Antibody Fv variants against a TfoX N-terminal domain-containing protein

The target is a TfoX N-terminal domain-containing protein from Bacteroidota.

Target sequence (residues named without a prefix): MKISLLKAFFAKFNSKNYFMAYSTDLADRIRERLSEVAGIEVSEKKMFSGLSFLVNGKMCINVSHDNLMCRYDPDLEEEVSEKNGFLPMMMKGKQLKGYCYVEPAGFQKPDDFEYWIKICLEYNSIAKASKKK

Starting Fv (H: for heavy, L: for light, each chain numbered sequentially): VH: EVQLVQSGAEVKKPGESLKISCKGSGYNDNDLGLGWVRQMPGKGLEWMGMIHIYNGDTRYSPSFQGQVTISADKSITTAYLQWSSLKASDTAMYYCARISDFPDLDDRHPWGQGTLVTVSS VL: DIVMTQTPLSSPVTLGQPASISCRSSQSADDIFFFPSVSWLQQRPGQPPRLLIYKVDDRASGVPDRFSGSGAGTDFTLKISRVEAEDVGVYYCMQGYDFTITFGGGTKVEIK

Computed backbone of the complex, before any changes:
Amino acid sequence: MKISLLKAFFAKFNSKNYFMAYSTDLADRIRERLSEVAGIEVSEKKMFSGLSFLVNGKMCINVSHDNLMCRYDPDLEEEVSEKNGFLPMMMKGKQLKGYCYVEPAGFQKPDDFEYWIKICLEYNSIAKASKKK
Amino acid sequence: EVQLVQSGAEVKKPGESLKISCKGSGYNDNDLGLGWVRQMPGKGLEWMGMIHIYNGDTRYSPSFQGQVTISADKSITTAYLQWSSLKASDTAMYYCARISDFPDLDDRHPWGQGTLVTVSS
Amino acid sequence: DIVMTQTPLSSPVTLGQPASISCRSSQSADDIFFFPSVSWLQQRPGQPPRLLIYKVDDRASGVPDRFSGSGAGTDFTLKISRVEAEDVGVYYCMQGYDFTITFGGGTKVEIK
Repeated sequence: MKISLLKAFFAKFNSKNYFMAYSTDLADRIRERLSEVAGIEVSEKKMFSGLSFLVNGKMCINVSHDNLMCRYDPDLEEEVSEKNGFLPMMMKGKQLKGYCYVEPAGFQKPDDFEYWIKICLEYNSIAKASKKK
Repeated sequence: EVQLVQSGAEVKKPGESLKISCKGSGYNDNDLGLGWVRQMPGKGLEWMGMIHIYNGDTRYSPSFQGQVTISADKSITTAYLQWSSLKASDTAMYYCARISDFPDLDDRHPWGQGTLVTVSS
Repeated sequence: DIVMTQTPLSSPVTLGQPASISCRSSQSADDIFFFPSVSWLQQRPGQPPRLLIYKVDDRASGVPDRFSGSGAGTDFTLKISRVEAEDVGVYYCMQGYDFTITFGGGTKVEIK
């Protein structure tokens, strides 16, 4: 066994995935894609089983366990609800429009992943910031 | 409406096993974290641990790691707290509480009514 | 674990007068997490705890505006601007850095 392969194994074993309840590979994929967007500021906040990406101080797209969690224009709900991997976000027994989860089947392909990123970024420019004092 | 309903009071002897429950109603199981809190008679609150109903991810307080088991059945939106062998020092009120990553989206953070567990010879 | 040191242990208050409860964390508790950050709970006699304040200073739904939270870093305060008879109970601060939740020891508020 080459020493480089053993080092890669130990690095993966000791990676932050060892301590995380969410897909760090998906988080890295989102982080890389957002870094390609000019003129935005990105920050990250940890969740119980996930990681939130805030764009210009507003929640944009998240990782929840192995799923995407997307914030999008509620007017797109009919289109979005028909996408492969779509799971509605439910609050008080009702669907919370403009928010969803997406299972891995819905973003494995690059074009599918890009769809979700784009609709989240487009909405982010007009979204209201989370309440703060 | 969001509610947490706990199983009824228990009277047990040392060495017996026990499993108590906390059922959520009005929840979507892909956004439900439930925590367990112990309150010994006349004492303050102690965090025991929590579970995410949807994905099964569990966190234990160091003081309770290996002392109890927290589990869930997402099909009925229920969390469980269980002991394999009860001690008299386990006599307490046990509460469940909702933990949410998104408190601004849902401003209700209910606690269950409590389950009194009495362990005595 | 982050230790939450809560003072006073008991706060007897004349009806209609203010009450102030302090909580100090052993290290900063308000940083990189959505929830739980520093929160305040009320436990009335014979009842389960109830969330009053979350994210340091946000009131939970249905909580009267006489309750307010403040603080930063390691020092946090719950204030009741005018104590009413229904405010009798034990108050706890709570923090959840990295979802390892700890509580303060509690402050008993009572009418004298």

All structures here are models, and the effects on binding are computed estimates that have not been tested in the lab.

1. The first round makes H:Arg59→Glu in CDR-H2, where the arginine lies against target Phe48 and hydrogen-bonds to its backbone. The mutation is predicted to weaken binding, so the start remains the running best. The variant cannot be placed reliably on the target. Glutamate is shorter and normally cannot donate a side-chain hydrogen bond, so it probably replaces neither interaction.

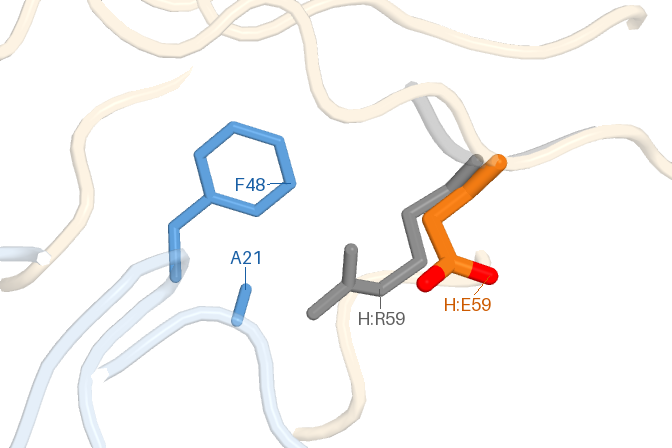
H:Arg59→Glu overlaid on the earlier pose near target Ala21 and Phe48, with the old side chain gray, the new one orange and target residues blue. Here and below, any dashes link polar atoms that lie close in one sampled model; only those that persist from model to model count as bonds in the text.

2. H:Leu105→Phe changes a CDR-H3 residue that rests on target Leu96 and Tyr99. This is computed to be unfavorable and is dropped. No dependable bound structure emerges. A rigid ring may fit differently from a branched leucine, but the contacts do not establish the cause.

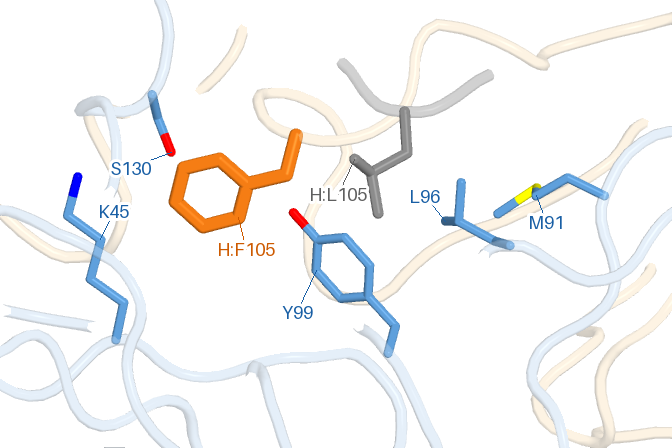
H:Leu105→Phe overlaid on the earlier pose, with target Met91, Leu96 and Tyr99.

3. H:Asn55→Gln comes together with H:Asp104→Gly. The CDR-H2 asparagine hydrogen-bonds to target Ser49 and touches His65, while the CDR-H3 aspartate only grazes Ser130 and Lys131. The pair is predicted to be harmful and is discarded. Its binding geometry is uncertain: glutamine may overreach the serine, or glycine may loosen the loop.

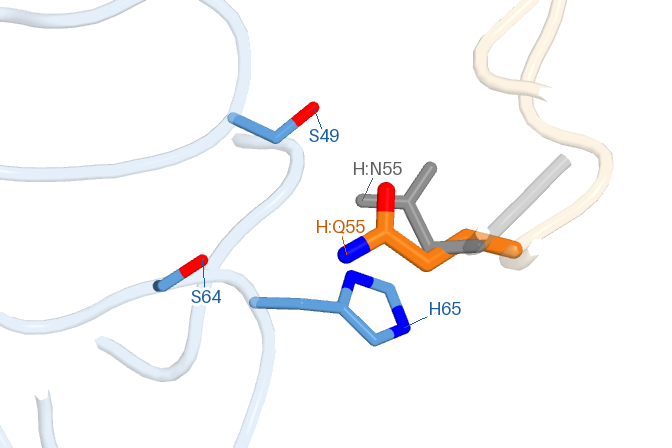
H:Asn55→Gln overlaid on the earlier pose, beside target Ser49, Ser64 and His65.

4. Next are H:Asp57→Thr, at a CDR-H2 position contacting target Ala21, and H:Leu105→Tyr, at the position resting on Leu96 and Tyr99. Together they are predicted to be harmless but no improvement, and the running best stays. The threonine only brushes its target neighbors. The tyrosine keeps both of leucine's contacts and adds a hydrogen bond to Tyr99. Elsewhere, H:Asp29 bonds to the backbone of target Gly93, and target Met91 trades H:Asp106 for H:Phe102. Gains and losses may cancel, and a ring evidently can fit at H:105 in this combination.

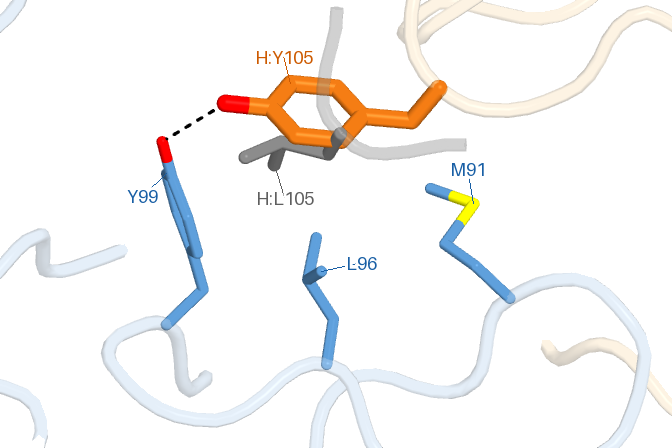
H:Leu105→Tyr with target Met91, Leu96 and Tyr99.

5. In CDR-H2, H:Met50→Asp and H:Asp57→Met replace residues that contact target Phe48 and Ala21, respectively. The variant is predicted to bind more weakly and is set aside. It has no well-defined placement. Putting a charge against the nonpolar Phe48 ring is a plausible cost, though the two mutations are not separated.

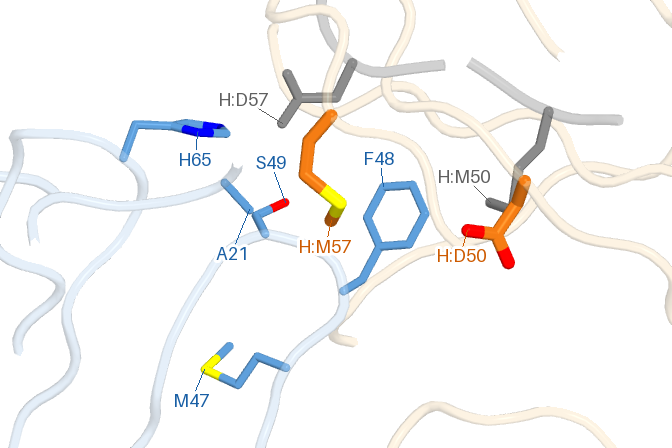
H:Met50→Asp and H:Asp57→Met near target Ala21, Met47 and Phe48.

6. This round combines H:Tyr54→Asp with L:Phe99→Leu. The CDR-H2 tyrosine has no consistent target contact, whereas the CDR-L3 phenylalanine sits against Met47 and Phe48. The combination is predicted to diminish binding and is not kept. The modeled complex is unreliable. Leucine may cover the hydrophobic pair less fully, or losing the tyrosine may disturb its loop.

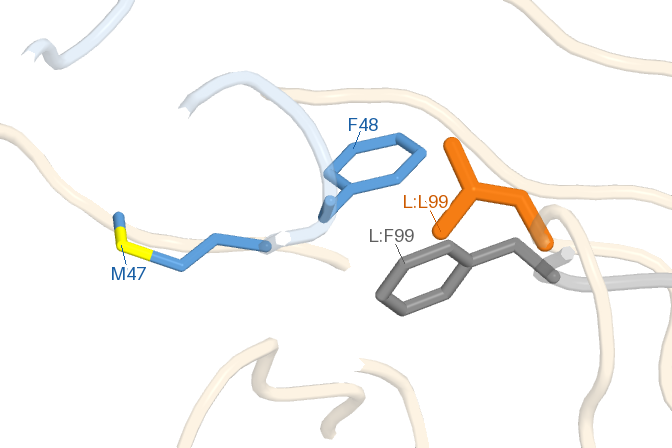
L:Phe99→Leu overlaid on the earlier pose, against target Met47 and Phe48.

7. H:Asp106→Trp alters a CDR-H3 contact with target Met91, and L:Phe33→Gln alters a CDR-L1 contact with target Lys46. The result is computed to be unfavorable, leaving the running best unchanged. With no trustworthy structure to inspect, the suspects are crowding by tryptophan and the loss of a ring against the lysine.

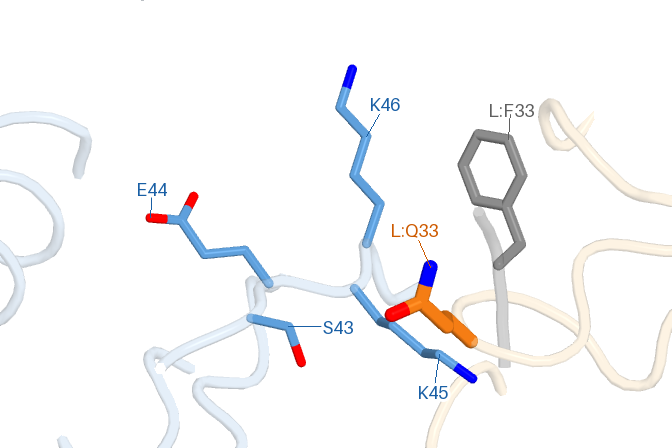
L:Phe33→Gln overlaid on the earlier pose, near target Glu44, Lys45 and Lys46.

8. H:Asn30→Ser is paired with H:Asp101→Gly. The CDR-H1 asparagine hydrogen-bonds to the backbone of target Pro88 and leans on Tyr101. The CDR-H3 aspartate lies against Met47 and Phe48 and bonds to the latter's backbone. These mutations are predicted to weaken binding, and neither is retained. The Fv finds no convincing position, perhaps because the shorter residues cannot reach the target backbone.

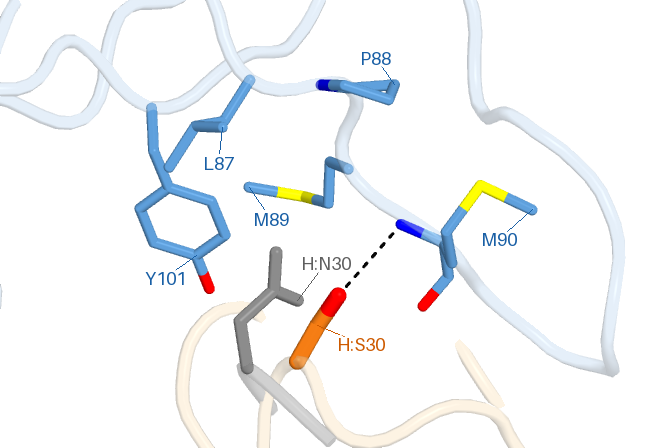
H:Asn30→Ser with target Pro88, Met90 and Tyr101.

9. H:Asn30→Trp revisits the contact with target Pro88 and Tyr101, while H:Asp104→Tyr revisits the faint one with Ser130 and Lys131. The pair is predicted to be harmful and is dropped. Its placement is unresolved. Both smaller and larger replacements have now fared poorly at these positions, which suggests that the original polar side chains suit them, although every test included a second mutation.

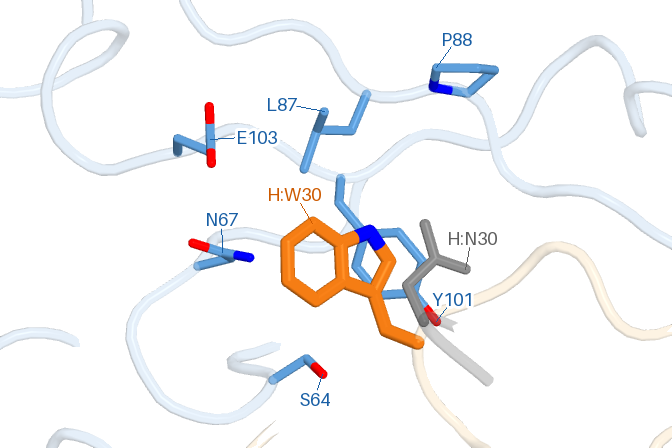
H:Asn30→Trp overlaid on the earlier pose, near target Pro88 and Tyr101.

10. H:Gly33→Tyr changes a CDR-H1 residue with no consistent target contact. The mutation is predicted to strengthen binding and joins the running best. The tyrosine settles against target Phe48 and Ser49 and hydrogen-bonds to His65. Around it, H:Ile99 gains contact with Phe48 as H:His52 loses it, H:Asn55 now bonds to His65, and H:Asp57 moves from Ala21 to His65. The likely benefit is that a ring fills unused space beside Phe48 while its hydroxyl finds a polar partner.

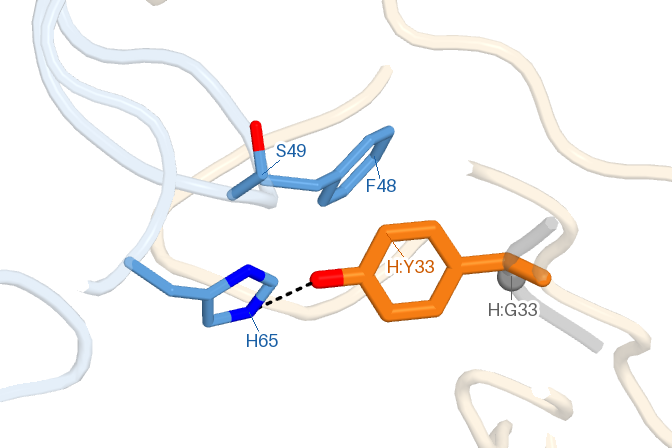
H:Gly33→Tyr with target Phe48, Ser49 and His65.

11. H:Tyr33→Glu replaces that tyrosine, which touches target Phe48, Ser49 and His65. This variant is predicted to bind more weakly, so tyrosine stays. Glutamate still reaches Phe48 but loses the other two contacts, and a few light-chain contacts shift. A charged, flexible side chain probably makes a poor substitute for a broad ring here.

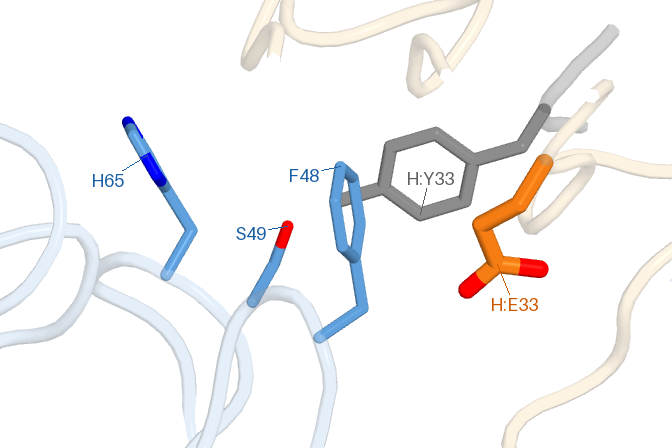
H:Tyr33→Glu with target Phe48, Ser49 and His65.

12. CDR-H3 receives H:Leu105→Asp and H:Arg108→Pro. The leucine rests on target Leu96 and Tyr99, and the arginine only skims Lys92. The pair is predicted to boost binding greatly, and both mutations are carried forward. H:Asp105 forms a salt bridge with Lys92 and contacts Met91, while the proline stays at the fringe of Lys92. The Fv also shifts on the target. H:Asn28, H:Asn30 and H:Asp31 gain hydrogen bonds to Gly93, Met90 and His65, respectively, and H:Tyr33 and H:Asn55 lose theirs to His65. Adding a negative charge and removing a positive one near the lysine probably helps, and proline may reshape the loop, but neither mutation can be credited alone.

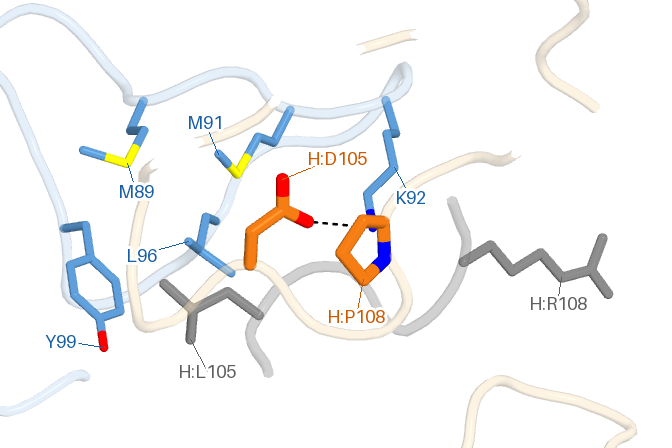
H:Leu105→Asp and H:Arg108→Pro with target Met91, Lys92, Leu96 and Tyr99.

13. H:His109→Glu in CDR-H3 accompanies L:Asp98→Gly in CDR-L3. The histidine lies against target Lys92 and the aspartate against target Phe13. The change is predicted to be helpful, and this variant becomes the running best. The glutamate only grazes Lys92 and the glycine only grazes Phe48, so direct contacts do not explain the gain. Longer-range attraction to the lysine, or removing a charge from beside Phe13, might contribute.

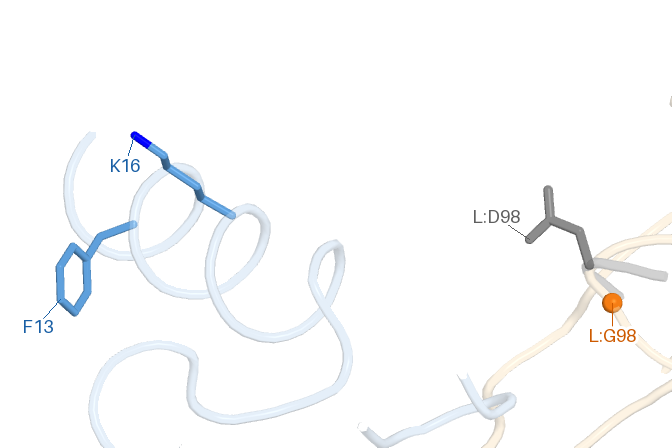
L:Asp98→Gly near target Phe13 and Lys16.

14. In CDR-H1, H:Asn28→Phe is combined with H:Tyr33→Trp. The asparagine contacts target Met90 and Gly93 and bonds to the Gly93 backbone. The tyrosine sits on Phe48 and now bonds to Ser49. The pair is computed to be unfavorable and is rejected. The new rings still touch Gly93 and Phe48, but both hydrogen bonds disappear, as do those from H:Asp31 to target His65 and Tyr101. H:Asp29 picks up a bond to Gly93, which apparently does not offset the lost polar contacts.

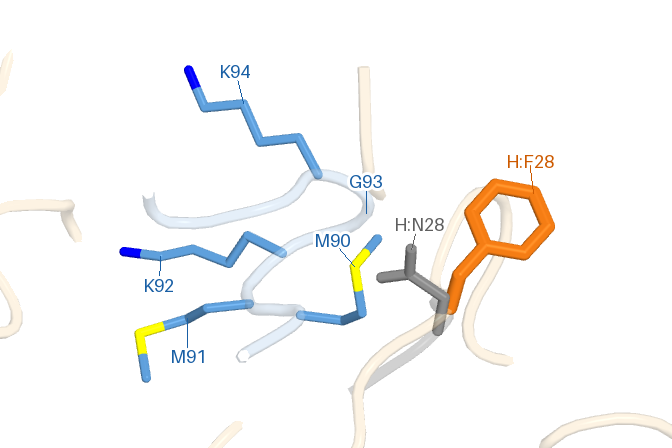
H:Asn28→Phe beside the target loop from Met90 to Lys94.

15. L:Phe35→Tyr is made with L:Gly98→Ile. The CDR-L1 phenylalanine nestles among target Lys45, Met47, Ser52 and Leu54, while the glycine hardly reaches Phe48. The variant is predicted to bind far more weakly and is not adopted. No credible complex is obtained. A hydroxyl may be hard to bury in that largely nonpolar site, or isoleucine may crowd or strain CDR-L3.

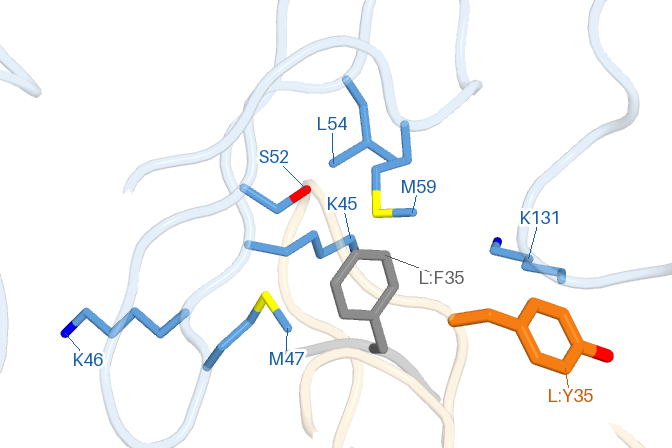
L:Phe35→Tyr overlaid on the earlier pose, among target Lys45, Met47, Ser52 and Leu54.

The overall best is the round 13 design, carrying H:Gly33→Tyr, H:Leu105→Asp, H:Arg108→Pro, H:His109→Glu and L:Asp98→Gly. It is predicted to bind far more tightly than the start, and its interface is modeled with confidence.

Its sequence: VH: EVQLVQSGAEVKKPGESLKISCKGSGYNDNDLYLGWVRQMPGKGLEWMGMIHIYNGDTRYSPSFQGQVTISADKSITTAYLQWSSLKASDTAMYYCARISDFPDDDDPEPWGQGTLVTVSS VL: DIVMTQTPLSSPVTLGQPASISCRSSQSADDIFFFPSVSWLQQRPGQPPRLLIYKVDDRASGVPDRFSGSGAGTDFTLKISRVEAEDVGVYYCMQGYGFTITFGGGTKVEIK

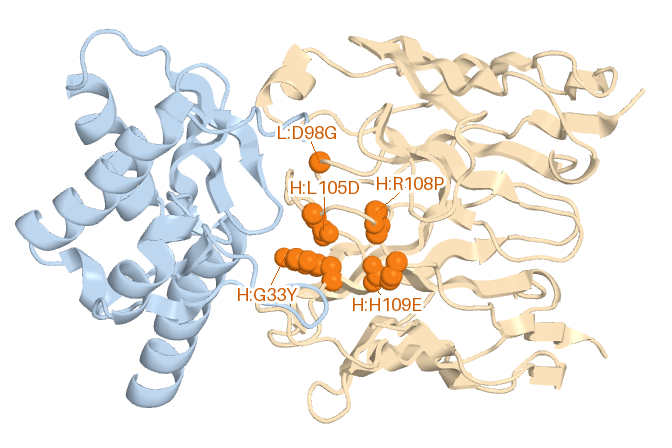
The whole final complex, with the target pale blue, the binder pale orange and side chains that differ from the start as orange spheres.

The predictions favor a binder that surrounds target Phe48. H:Tyr33, H:Met50 and H:Ile99 supply nonpolar surface, while H:Arg59 and H:Asp101 hydrogen-bond to its backbone. Single mutations support tyrosine at H:33 and arginine at H:59 most directly. Two phenylalanines cover further hydrophobic surface in the model: L:Phe35 at target Met47 and Leu54, and H:Phe102, which was never varied, among Met59, Met69, Met89 and Met91.

Along the target loop from Met90 to Gly93, the models favor compact hydrogen-bonding residues at H:28 to H:30 and an acidic CDR-H3. H:Asp105 pairs with target Lys92, H:Pro108 and H:Glu109 lie nearby, and H:Asp104 pairs with target Arg71.

The predictions argue against introducing acidic side chains around Phe48. More tentatively, since these mutations came in pairs, they also disfavor bulky rings at H:28, H:30, H:104 or H:106, smaller replacements for L:Phe33 or L:Phe99, and especially tyrosine at L:35 combined with isoleucine at L:98.